Mutating an antibody Fv against a YbaK domain protein

The target is a YbaK/aminoacyl-tRNA synthetase-associated domain-containing protein from Chloroflexota.

Target sequence: MQAHGIQGEILHLSVPTPTVEAAAQAVSASPEQIIKSILFMVDDQPVLAVACGKSTIDRRAIAGLNRVGKKRVKLATPGMVLDISGYEVGAMPPFGHRQPLSTVIDPRVFESSESYAGGGAENALVRLNPQEILRATGAQVLDLLE

Starting Fv, numbered sequentially along each chain: VH: QVQLQQSGPELVRPGASVKMSCKASGYSFTRNLMHWVKQRPGQALEWIGMILPYVDIVTLNQKFRGKATLNVDKSSNTAYMQLSSLTSEDSAVYYCARFGWPSDYWGQGTTLTVSS VL: DIQMTQSPASLSASVGETVTITCRASENLGNILTWYQQKQGKSPQLLVYNGYNLAEGVPSRFSGSGSGTQFSLKINSLQPEDFGGYFCQHFVQLPFTFGGGTKLEVK

All structures and binding changes here come from a computer model's assessment of predicted interfaces, and none is measured.

The first step is N to Y at VL position 31, in CDR-L1, where the asparagine only grazes target Q45. The predicted ranking hardly moves. The tyrosine lies against target Q45, P46 and S102 and hydrogen-bonds to the P46 backbone, but the cost of burying polar groups may offset these gains. The starting design remains the current lead.

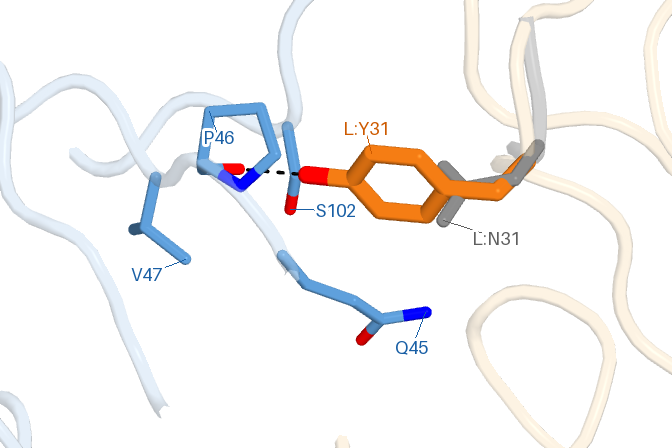
N to Y at VL position 31, with the old side chain gray, the new one orange, and target Q45, P46, V47 and S102 blue. Dashes in these pictures mark polar contacts in a single prediction; the text follows the consensus of the predictions, so the two can differ.

Next comes I to W at VH position 57, a CDR-H2 residue resting against target F110 and Q131. The variant ranks far lower in the prediction and is dropped. The model cannot place it reliably, so its contacts are unknown; plausibly the indole is too bulky for this spot.

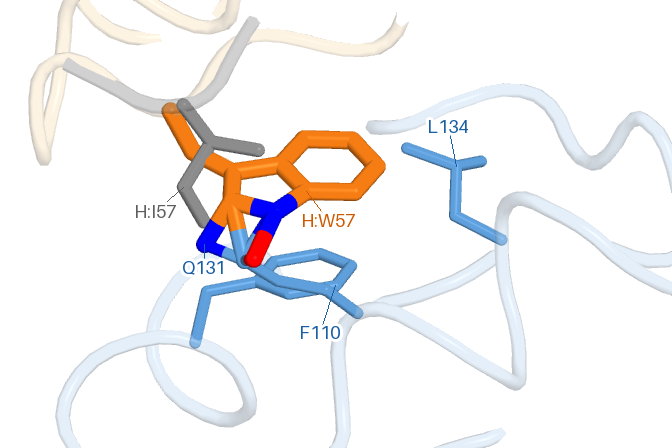
I to W at VH position 57, with target F110, Q131 and L134.

Step three changes V to S at VL position 92, in CDR-L3, where valine sits against target P100. Predicted binding is about the same, and valine stays. Serine only brushes target P100 and A136 to G138, and VH P102 loses contact with target L65. A snug fit against P100 appears dispensable.

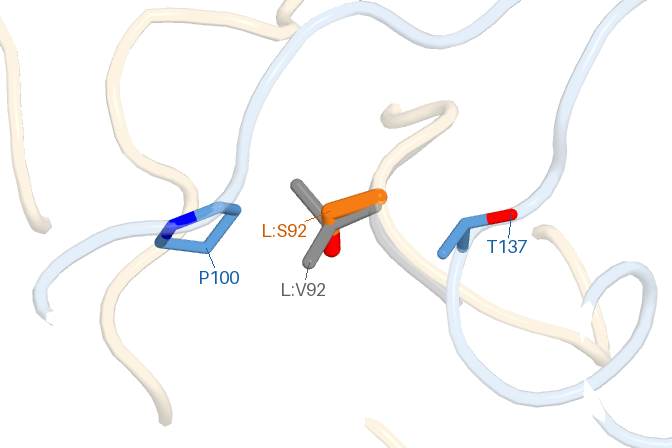
V to S at VL position 92, with target P100 and T137.

The following mutation is N to L at VL position 28, a CDR-L1 residue just within reach of target P100. It comes out level in the prediction and is set aside. Leucine makes the same faint contact, probably too distant for its hydrophobicity to matter.

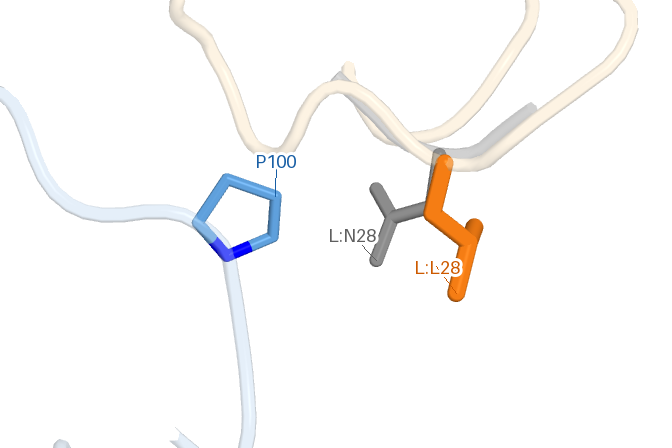
N to L at VL position 28, with target P100.

Step five returns to the valine against target P100, with V to D at VL position 92. This is computed to be strongly unfavorable, so the current lead stands. Aspartate still meets P100, and its backbone hydrogen-bonds to that of target G138, while VH L52 loses target V141. Since neutral serine is tolerated, the likely problem is a charge partly shielded from water with no positive partner.

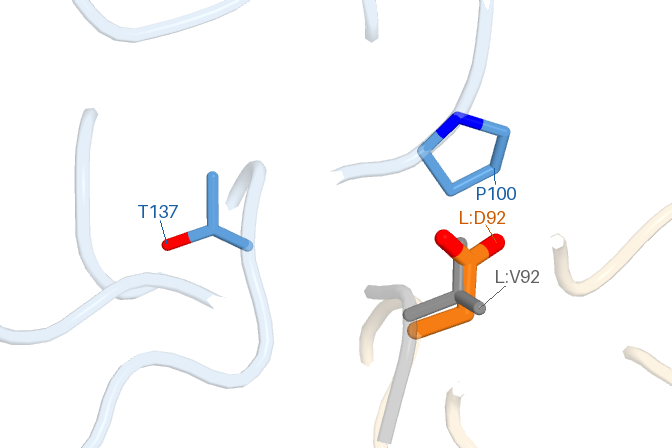
V to D at VL position 92, with target P100 and T137.

One residue earlier in CDR-L3, F to S at VL position 91 replaces a ring that only skims target T137 and G138. The mutation is predicted to improve binding, and this variant becomes the current lead. Serine touches those residues just as lightly, so its own contacts do not explain the gain. VL L94 now reaches target L134, while VH L52 loses target V141; removing the ring may let the loop settle differently.

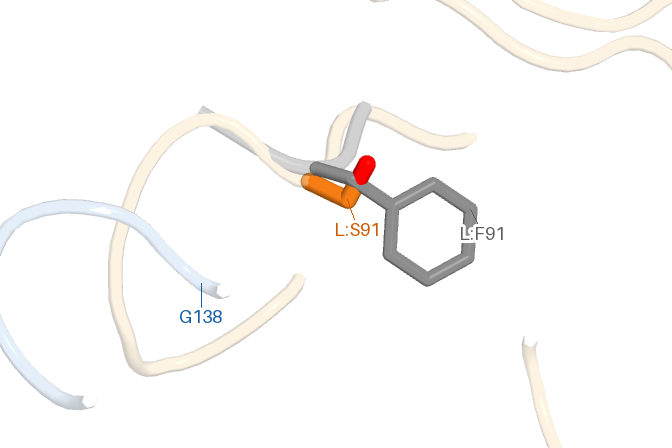
F to S at VL position 91, with target G138.

Step seven tries N to Y at VL position 31 on this background, where asparagine lightly touches target Q45 and S102. The prediction shows no real difference, and asparagine is retained. Tyrosine contacts target Q45, P46 and S102, with hydrogen bonds to the backbones of the latter two. VL N50 gains a backbone hydrogen bond to target Q45, and VH W101 trades target S102 for N66. The new contacts may partly just replace old ones.

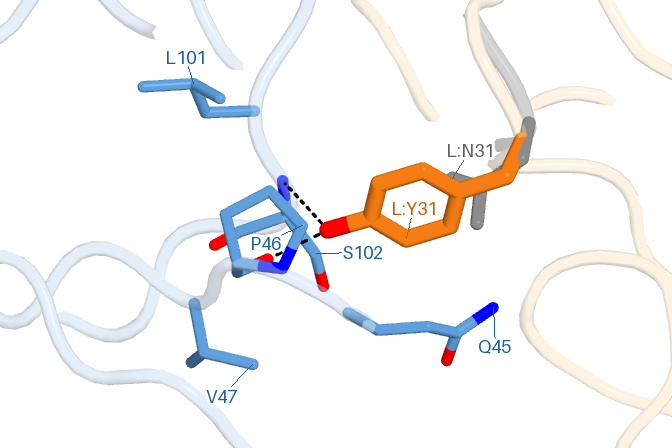
N to Y at VL position 31, with target Q45, P46, V47, L101 and S102.

In CDR-L2, E to D at VL position 56 shortens a side chain that forms a salt bridge with target R67. The variant ties with the current lead in the prediction and is not kept. Aspartate preserves the bridge, probably because the flexible arginine can adjust, and VH R31 sits more closely against target D143.

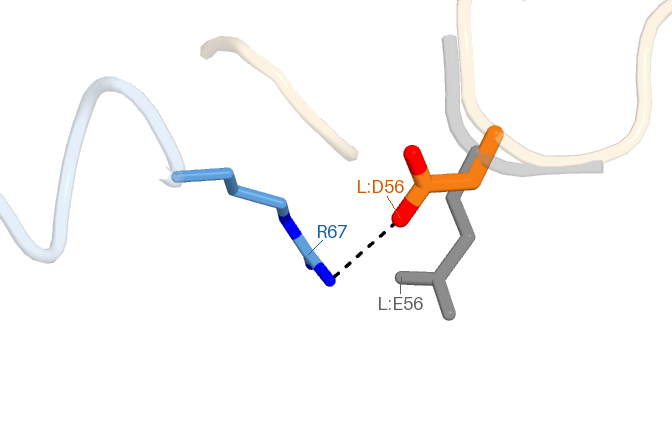
E to D at VL position 56, with target R67.

Step nine is S to E at VH position 103, a CDR-H3 residue hydrogen-bonded to the same target R67. The computed effect is negligible, so serine stays. Glutamate lies against the arginine and forms a salt bridge, which may add little because VL E56 already pairs with that charge.

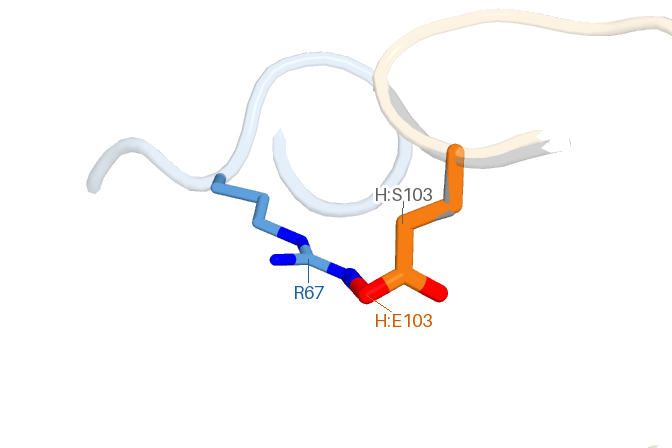
S to E at VH position 103, with target R67.

Back in CDR-H2, I to V at VH position 57 trims the side chain touching target F110 and Q131. Predicted binding is essentially unchanged, as is the current lead. Valine keeps Q131 but loses F110, and VH W101 picks up target N66. Taken with the tryptophan result, this suggests the site tolerates slight shrinkage better than a large increase in bulk.

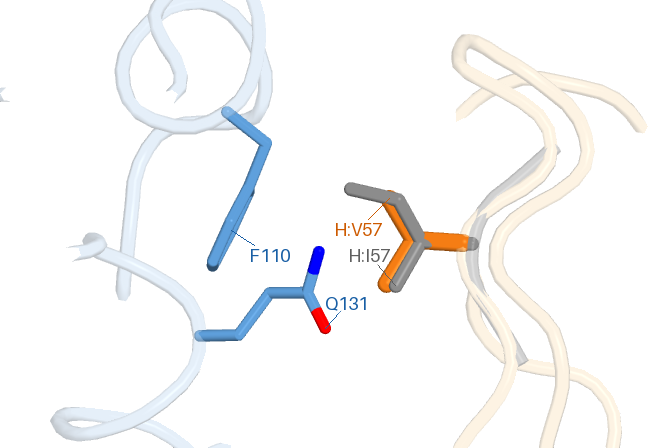
I to V at VH position 57, with target F110 and Q131.

Step eleven makes L to M at VL position 29, in CDR-L1, which has only a glancing contact with target P100. The variant ranks alongside the current lead in the prediction and is left behind. Methionine is similarly hydrophobic and comes no closer, which likely explains the tie.

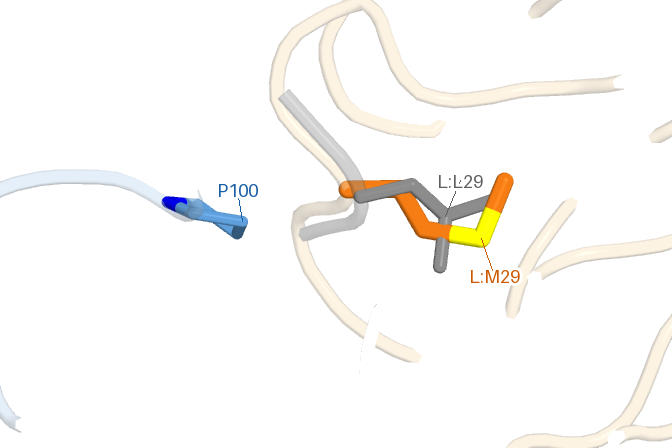
L to M at VL position 29, with target P100.

Then comes Q to N at VL position 93, where the CDR-L3 glutamine rests on target A136. The change is computed to be neutral, and glutamine remains. The shorter amide keeps that contact, so the extra length seems unnecessary.

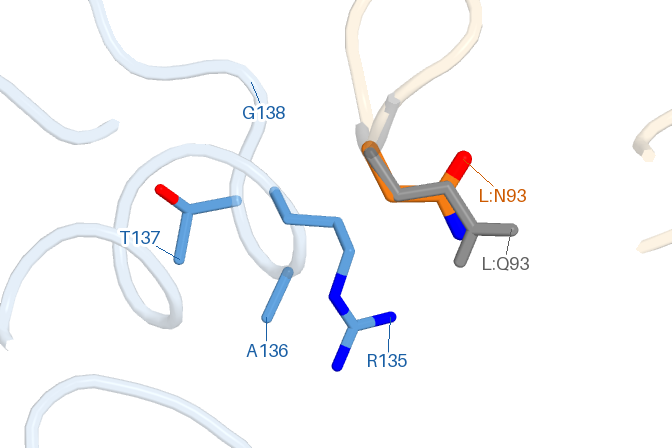
Q to N at VL position 93, with target R135, A136, T137 and G138.

Step thirteen revisits the serine hydrogen-bonded to target R67, with S to T at VH position 103. It comes out neither ahead nor behind in the prediction and is not adopted. Threonine makes no consistent target contact. As both losing the hydrogen bond and replacing it with a salt bridge are neutral, this position probably contributes little.

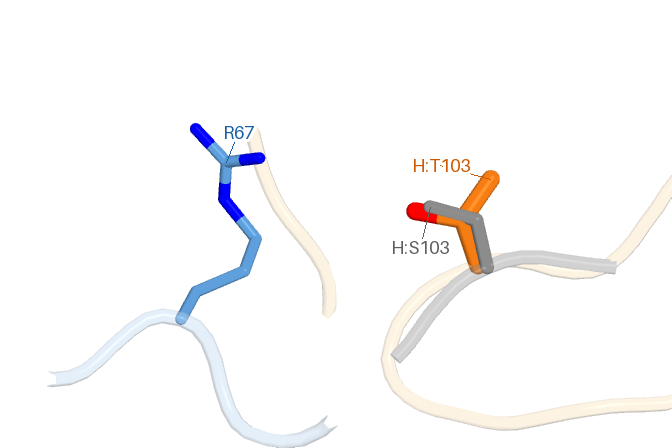
S to T at VH position 103, with target R67.

The next mutation, L to R at VH position 52, replaces a CDR-H2 leucine lying against target F110. It is predicted to impair binding severely and is discarded. No dependable binding arrangement emerges, so the reason is uncertain, but a long, charged side chain is a poor match for the hydrophobic patch of target F110, L134 and V141.

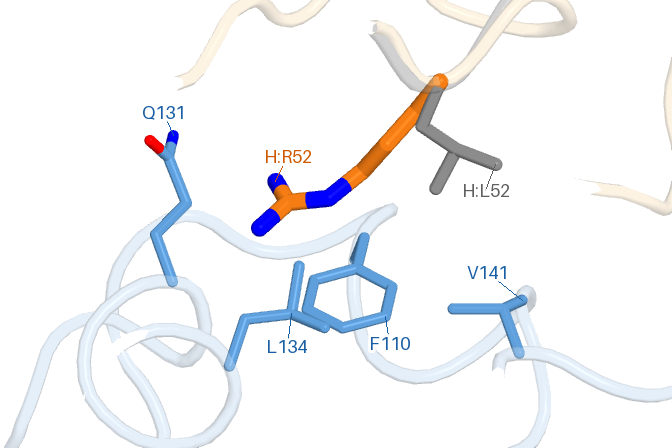
L to R at VH position 52, with the variant overlaid on the earlier design's pose beside target F110, Q131, L134 and V141.

Step fifteen is W to T at VH position 101, in CDR-H3, where tryptophan spreads across target L65, S102, V104 and Q140. The variant comes out ahead in the prediction and becomes the current lead. Threonine hydrogen-bonds to the target's L65 backbone and to Q140. Framework residue VL Y49 now hydrogen-bonds to that backbone too and contacts target N66, while VL N50 gains a backbone hydrogen bond to target Q45. The smaller residue probably satisfies polar groups that the ring covered and lets VL move closer.

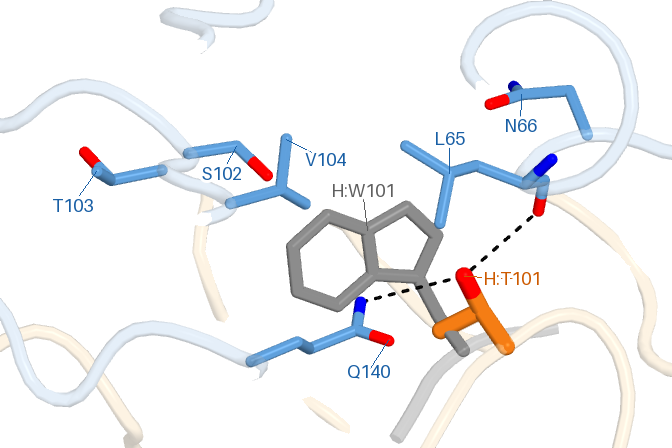
W to T at VH position 101, with target L65, N66, S102, T103, V104 and Q140.

The best design overall carries F to S at VL position 91 and W to T at VH position 101. It ranks higher than the start in the prediction, and its interface is modelled with confidence.

Final Fv: VH: QVQLQQSGPELVRPGASVKMSCKASGYSFTRNLMHWVKQRPGQALEWIGMILPYVDIVTLNQKFRGKATLNVDKSSNTAYMQLSSLTSEDSAVYYCARFGTPSDYWGQGTTLTVSS VL: DIQMTQSPASLSASVGETVTITCRASENLGNILTWYQQKQGKSPQLLVYNGYNLAEGVPSRFSGSGSGTQFSLKINSLQPEDFGGYFCQHSVQLPFTFGGGTKLEVK

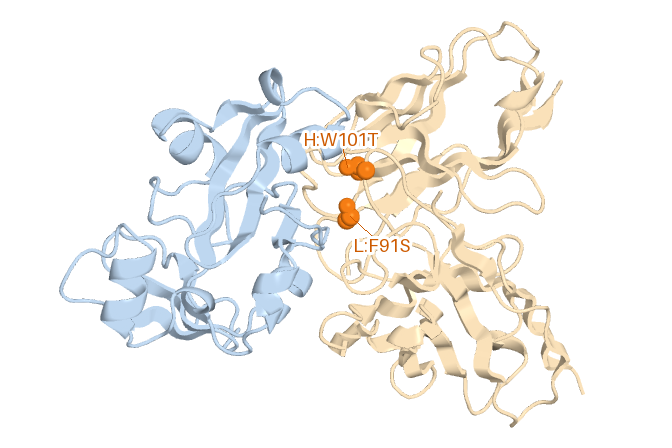
The whole final complex, with the target pale blue, the Fv pale orange and the side chains that differ from the start as orange spheres.

The predictions favor moderately sized hydrophobic residues over target F110, L134 and V141, a patch covered by VH L33, M50, L52, V55 and I57. Around it, VH Y54 hydrogen-bonds to target E111, VH R31 pairs with target D143, VL I32 rests on target P100 to S102, and VL L94 and F96 meet target R135 and G138. Of these positions, only VH 52 and 57 were varied, so the others' importance is inferred from contacts alone.

Near target L65, Q140 and Q45, the predictions favor hydrogen bonding, with a small polar residue at VH 101 supported by VL Y49, N50, Y52 and N53. They also prefer serine to phenylalanine at VL 91. Either acid at VL 56 serves target R67, while another at VH 103 or extra contacts from CDR-L1 bring no clear computed benefit. The changes they warn against are a large ring at VH 57, arginine at VH 52 and an unpaired negative charge at VL 92.